The target is a GHKL domain-containing protein from Clostridium perfringens.

Target sequence: MTFDEKIQEVTNYNKKLLNNSLINALLNKLYEECNSNNILFDSDCYIPSNICITDLELVNIFNNLSSNAFEACIKQDNTESKWINFKSYVKDDNLLIYQNNSFNGYIKFRNDRLITTKKNKKLHGIGVESIKHIVNEANGMALVKVDKENREFKFLIKIPVAME

Starting nanobody, numbered sequentially along the chain: QVQLQESGGGLVQAGGSLRLSCAASGSIDSFYRYTWYRQAPGKQREWVATMSRTGNINYASSVEGRFTLSRDNAKNTVYLQMNSLKPEDTAVYYCNLRDDDPSYWGQGTQVTVSS

Predicted starting complex, target first:
């Protein structure tokens, strides 16, 4: 390996770290917020460089998932387990993103809605419908499941990766 | 499919200790939640303690400082060390492990704390 090849290898390694660092930084910030609020947080995310969405779209997906999960946990009382989990990996030419979190078991709007947090929707960024739009435009899939018995939200997002 | 079996329950005097075990029939490395619950007769199920996959632990305030949650991945076992037991700790204790879908439950082990 020549000196120039060693320099290029180090430069390529730094580019790979930078490409992952946007999501890593977001998840590290969520980890710190979770620790401050007695919420267990785990992540095991691999983000490939060749996904069929933009970096901004990917960041918007993770921000929306993070904001929704954190808000759900904050609404729980202190006698309940509070936790957030992220996992991502590539399988069958797709990036799979799993995001699960605990919640208090209530998912309907109140009839006295003027007191609700709905006016804060604009402050939370992209909603679930925006995630579905981004993913569908990339020929992917977004699935949301609610497990009321275990008080758990489950998100599965599937996004194609480009052939290299 | 993973099967869970709790053990280590029994009758103990107040102030005593017990160690509960939750043995799994397969690897527990892939789960993201390792939880103990308890349920006394006629009461709703109560959360006791949860461990994340990376080993961070939260306890219910009623047991913090007295109970210790741990796991041994090589033995596929989750533990609950219960010290300074009180009559209020009397319940059936359940182990719950979660992955993507479904959640796995054991059948429970009875803990009875006499005054």

All structures and effects here come from comparing computed models of the interface, not from measurement.

## Round 1

With S to R at position 52 and R to A at position 53 introduced, the binder's predicted affinity falls sharply. In the starting design, both CDR2 residues hydrogen bond to target D42, R53 through its backbone. The variant cannot be placed reliably, but arginine may be too large for the serine's site. The starting design stays.

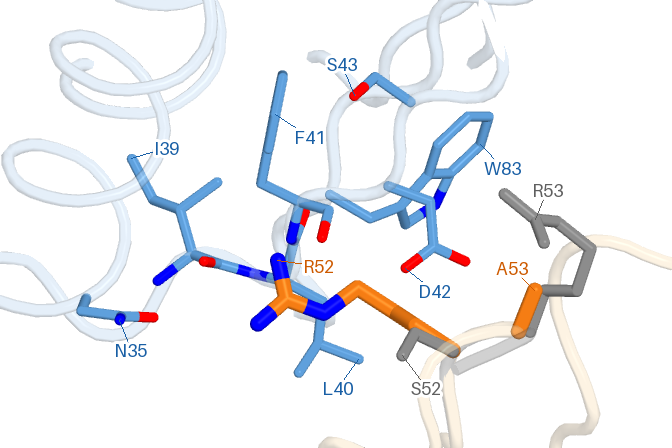
Replacements S to R at 52 and R to A at 53, overlaid on the earlier pose near target L40 and D42, with old side chains gray, new ones orange and target residues blue. Dashes in these pictures mark polar contacts in a single prediction; some don't hold up in repeat predictions, and the text doesn't count them.

## Round 2

If the replacements Y to F at position 32 and S to K at position 52 are made, binding is expected to be far poorer. Binder Y32, in CDR1, rests against target W83 and hydrogen bonds to target N100 and E152. No dependable pose emerges. Phenylalanine lacks the bonding hydroxyl and lysine could crowd position 52, so either may be responsible. Neither is kept.

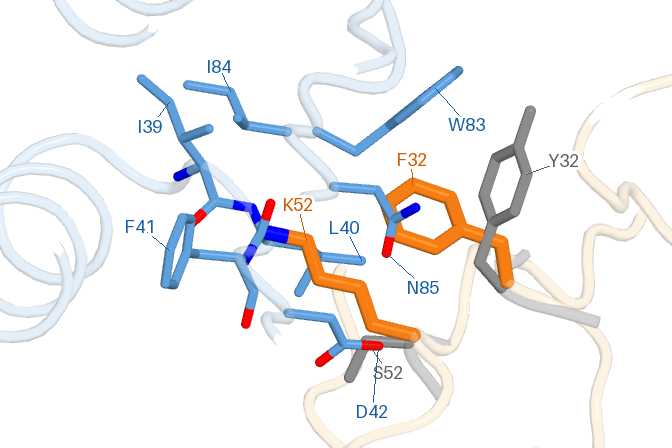
Y to F at 32 and S to K at 52, overlaid on the earlier pose near target D42 and W83.

## Round 3

The variant with T to Y at position 50 and R to Q at position 98 shows greatly reduced predicted binding. Binder T50, in CDR2, lies against target L40 and hydrogen bonds to target S81. Binder R98, in CDR3, hydrogen bonds to target N150 and forms a salt bridge with target E152. The new pose is uncertain, leaving tyrosine's bulk and the lost charge as possible causes. Both replacements are dropped.

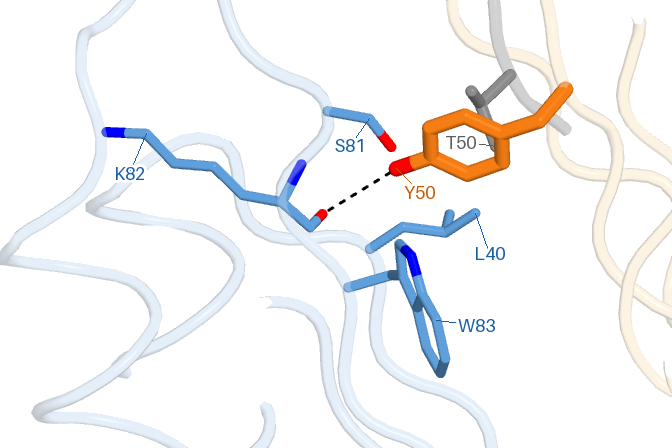
T to Y at 50, beside target L40 and S81.

## Round 4

This round combines Y to F at position 32, S to K at 52, I to K at 57 and R to L at 98. By the model's reckoning, the variant binds far more weakly than the best design so far. Binder I57 only grazes target L40, whereas the other replaced residues make hydrogen bonds. Without a trustworthy pose, the cause remains open. The starting design stands.

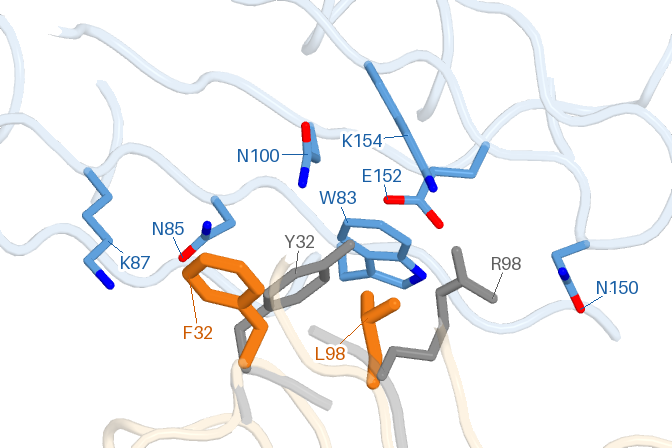
Y to F at 32 and R to L at 98, overlaid on the earlier pose near target W83, N150 and E152.

## Round 5

Introducing N to Q at position 56 and R to H at position 98 raises the binder's predicted affinity. In CDR2, N56 only brushes the target, while the longer Q56 hydrogen bonds to the backbone of target F41. Binder H98 hydrogen bonds to target E152 and may ease the repulsion between the former arginine and target K154.

Elsewhere, binder R33 switches its salt bridge from target D42 to E152, binder D100 trades a backbone bond to target K154 for a salt bridge with target K87, and binder S52 loses its bond to target D42. Both replacements carry forward, their contributions unresolved.

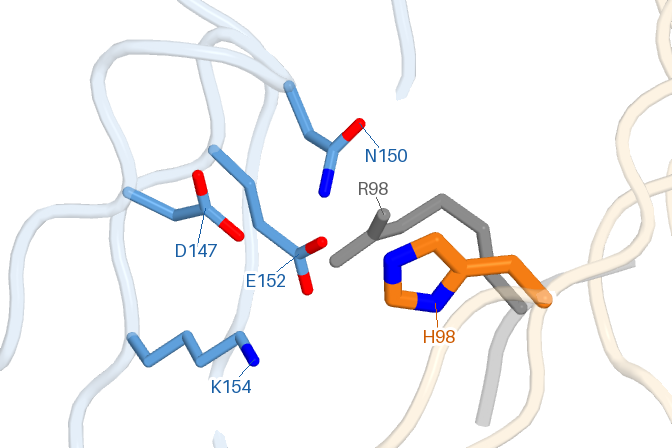
R to H at 98, beside target N150, E152 and K154.

## Round 6

With Y to H at position 32, R to V at 33, T to M at 50 and N to Y at 58 in place, predicted binding falls steeply. The variant has no reliable pose. Valine cannot reproduce binder R33's salt bridge to target E152, and larger residues at 50 and 58 may crowd target L40, which both originals touch. The round 5 design stays.

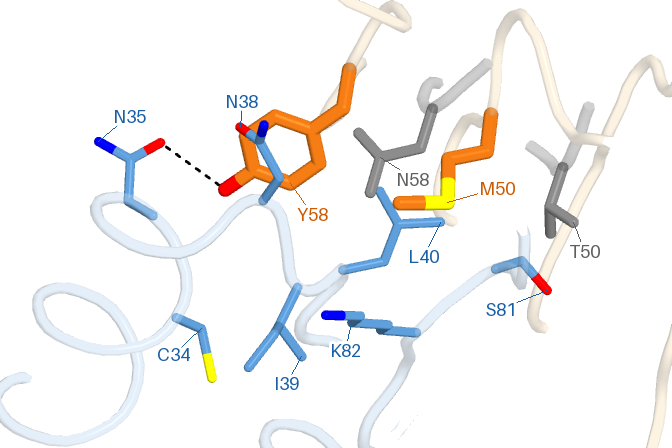
N to Y at 58 and T to M at 50, beside target N38, L40 and S81.

## Round 7

With N to Q at position 58 and S to N at position 103 introduced, modelled affinity rises. Binder Q58, in CDR2, keeps asparagine's contact with target L40 and its bond to the target N38 backbone, and adds hydrogen bonds to target S81 and the K82 backbone. Binder 103, in CDR3, only skims the target before and after. Glutamine's longer reach is a plausible explanation, though it is not tested alone. Both replacements are kept.

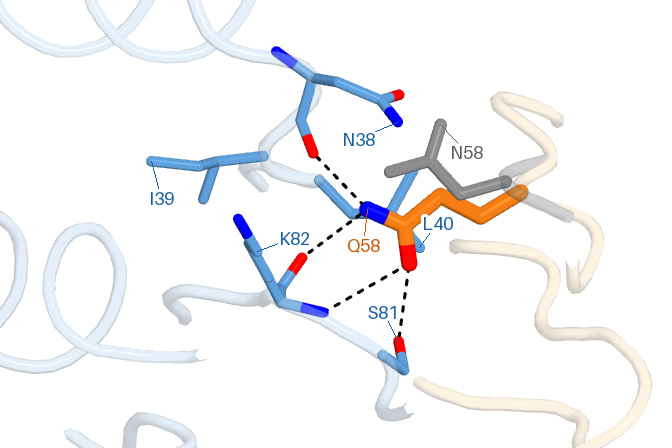
N to Q at 58, beside target N38, L40, S81 and K82.

## Round 8

If Y to F at position 32, R to P at 33, R to Q at 53 and I to N at 57 are made together, binding is expected to be poorer. Binder F32 loses tyrosine's hydrogen bond to target N100, and positions 33 and 53 lose salt bridges to target E152 and D42 respectively. Position 57 remains peripheral, while binder Q56 releases the target F41 backbone. New contacts, including a salt bridge from binder D29 to target K87, apparently do not compensate. The round 7 design stays.

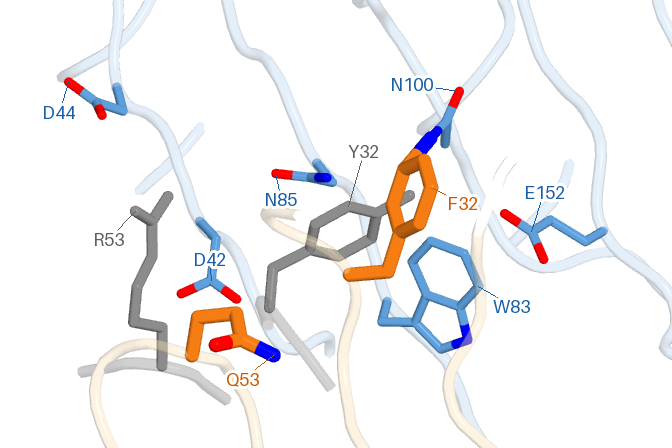
Y to F at 32 and R to Q at 53, beside target D42, N85 and N100.

## Round 9

The variant with T to Y at position 54, Q to S at 58, D to Y at 100 and D to Q at 101 shows reduced predicted binding. Binder Y54 settles against target D42, while Y100 and Q101 in CDR3 add packing around target Y98. However, the short S58 loses all of glutamine's hydrogen bonds, and binder Q56 loses the target F41 backbone. These losses seem to outweigh the added packing, and nothing is kept.

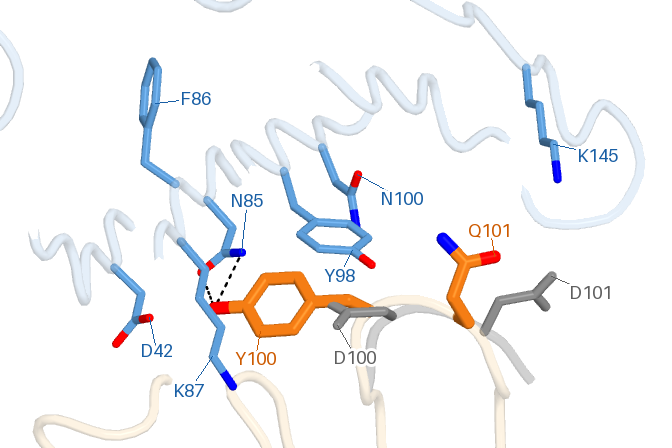
D to Y at 100 and D to Q at 101, beside target N85, K87 and Y98.

## Round 10

The replacements are T to P at position 50, R to P at 53, I to V at 57 and D to N at 99. By the model's reckoning, this is a much weaker binder than the best design so far, and its placement is uncertain. Binder I57 and D99 hardly meet the target, but T50 bonds to target S81 and R53 pairs with target D42. Proline offers neither side-chain interaction and may distort CDR2. The variant is discarded.

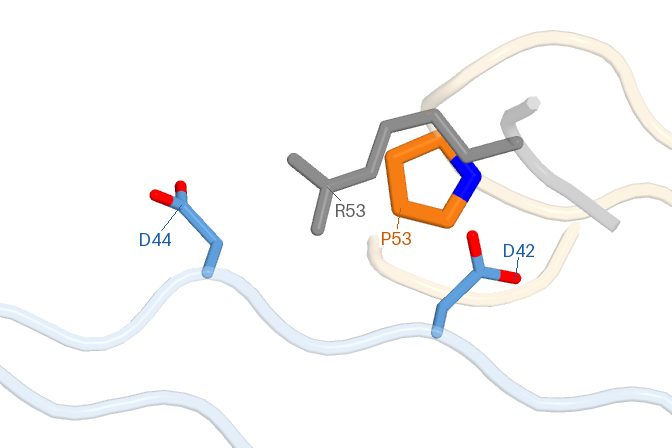
R to P at 53, beside target D42 and D44.

## Round 11

Introducing R to Y at position 53 and Q to W at position 58 greatly lowers predicted affinity. No convincing pose is found. Tyrosine removes the charge facing target D42, and tryptophan probably cannot fit where glutamine links target N38, S81 and K82. The round 7 design stands.

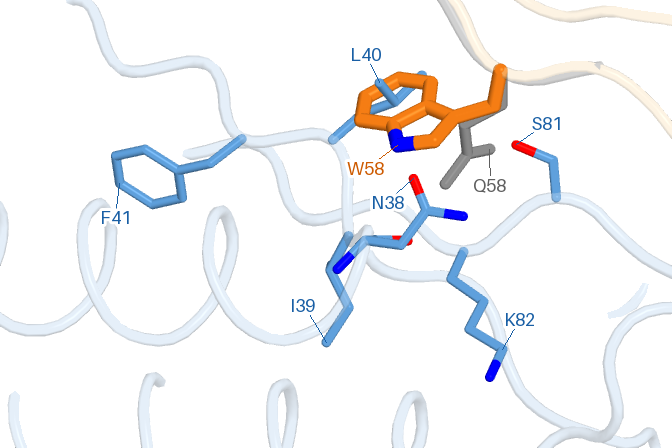
Q to W at 58, overlaid on the earlier pose near target N38, L40 and S81.

## Round 12

With R to K at position 53, T to S at 54, I to T at 57 and P to V at 102 in place, predicted binding rises. Binder K53 exchanges arginine's salt bridge for a backbone hydrogen bond to target D42. Where binder T54 only grazes that aspartate, S54 bonds to it through both backbone and side chain, and binder S52 rejoins it. This cluster of donors plausibly suits the carboxylate.

Positions 57 and 102 make little or no contact, while binder Y32 and D101 gain bonds to target E152 and K154 respectively. All four replacements carry forward as a group.

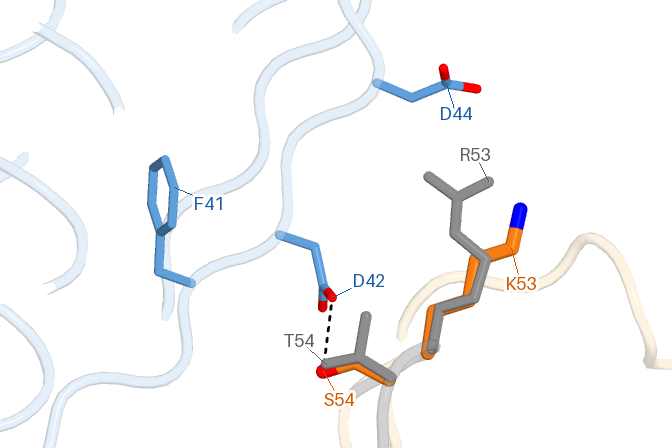
R to K at 53 and T to S at 54, beside target F41, D42 and D44.

## Round 13

With Y to T at position 32 and Q to D at position 58 introduced, computed affinity falls. Binder T32 loses tyrosine's packing and its bonds to target N100 and E152. Binder D58 still touches target L40 but makes none of glutamine's hydrogen bonds, probably because it is shorter and its side chain has no donor. Either loss could matter, and the round 12 design stays.

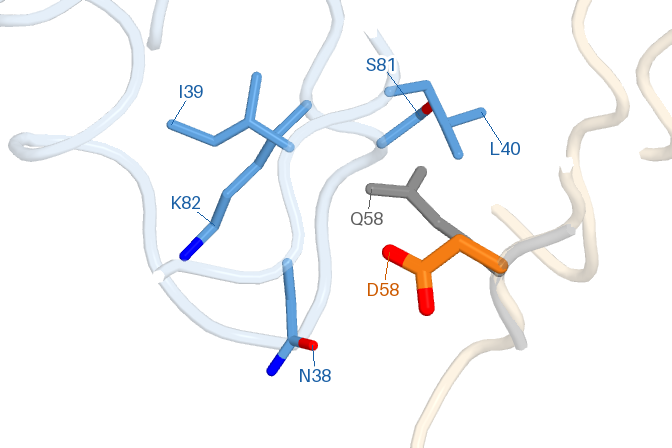
Q to D at 58, beside target N38, L40, S81 and K82.

## Round 14

If Y to D at position 32 and H to S at position 98 are made together, binding is expected to be better. Binder D32 gives up tyrosine's packing and hydrogen bonds for a salt bridge with target K87. Binder H98 is by now only marginally in contact, and S98 has no stable partner. Binder Q56 gains a bond to target D42, while binder D100 bonds to target N100 and takes over from binder D101 at target K154. Charge pairing and a resettled CDR3 may together outweigh the lost ring. Both replacements are kept.

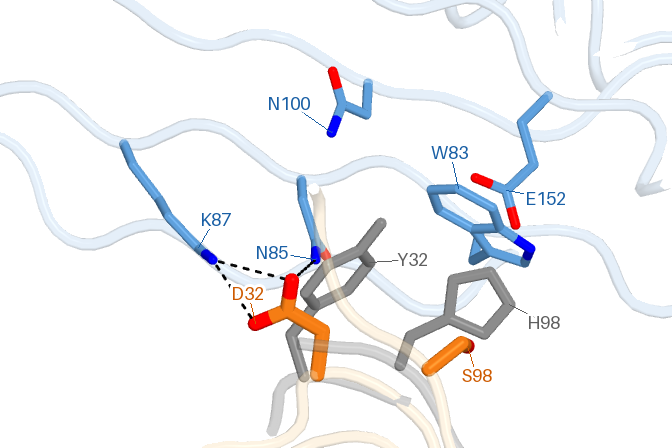
Y to D at 32 and H to S at 98, beside target W83, K87, N100 and E152.

## Round 15

The variant with S to R at position 52 and Q to M at position 58 shows sharply reduced predicted binding. Like every variant with a long, positive residue at 52, it has no dependable pose, suggesting limited room beside target L40 and D42. Methionine also lacks the amide that bonds to target N38, S81 and K82. The round 14 design stays.

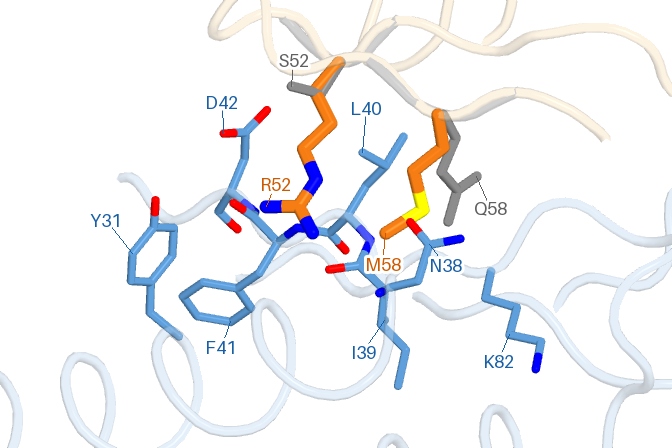
Q to M at 58 and S to R at 52, overlaid on the earlier pose near target N38, L40 and D42.

## Round 16

This round makes D to Y at position 32 and T to V at position 50. By the model's reckoning, the variant is a far weaker binder than the best design so far. Binder Y32 recovers its contacts with target W83, N100 and E152 but forfeits the salt bridge to target K87. Valine resembles threonine in shape and still touches target L40, yet has no hydroxyl for target S81. Binder Q56 and D100 also lose hydrogen bonds, which new ones from binder N103 and W105 apparently cannot offset. The two effects cannot be separated, and neither replacement is kept.

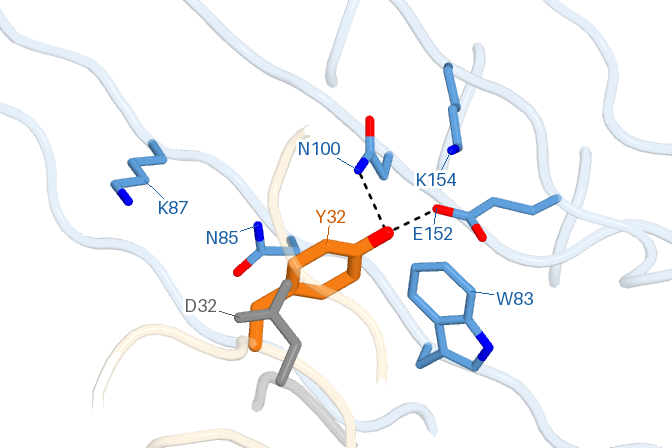
D to Y at 32, beside target W83, K87, N100 and E152.

## The resulting design

The round 14 design is the best overall, with far better predicted binding than the start and a confidently modelled interface.

Final sequence: QVQLQESGGGLVQAGGSLRLSCAASGSIDSFDRYTWYRQAPGKQREWVATMSKSGQTQYASSVEGRFTLSRDNAKNTVYLQMNSLKPEDTAVYYCNLSDDDVNYWGQGTQVTVSS

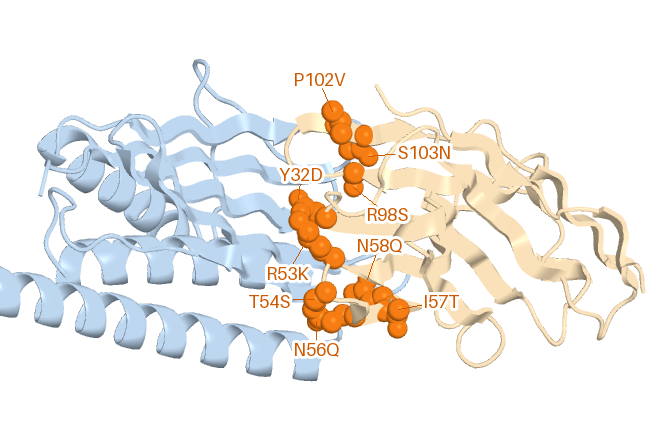
The final complex, with the target pale blue, the binder pale orange and side chains that differ from the start as orange spheres.

The predictions favor a binder with well-placed polar groups, though every round changes several residues, so each positional preference is an inference. CDR2 carries much of the interface. Small hydroxyl residues at 52 and 54, the backbone at 53 and glutamine at 56 surround target D42. Threonine at 50 and glutamine at 58 lie against target L40 and bond to target S81, with the glutamine also reaching the target backbone at N38 and K82.

Beyond CDR2, the models favor complementary charges: binder aspartates at 32 and 100 for target K87, and arginine at 33 for target E152. Binder R33 also covers target W83, binder N103 meets target N150 and E152, and framework W47, never varied, rests on the target loop from T79 to S81. Binder position 98 appears not to need a large or positive side chain.

The predictions argue against long, positive residues at 52, giving up threonine at 50, prolines in the contacting loops, and replacing the glutamine at 58 with something shorter, acidic or hydrophobic.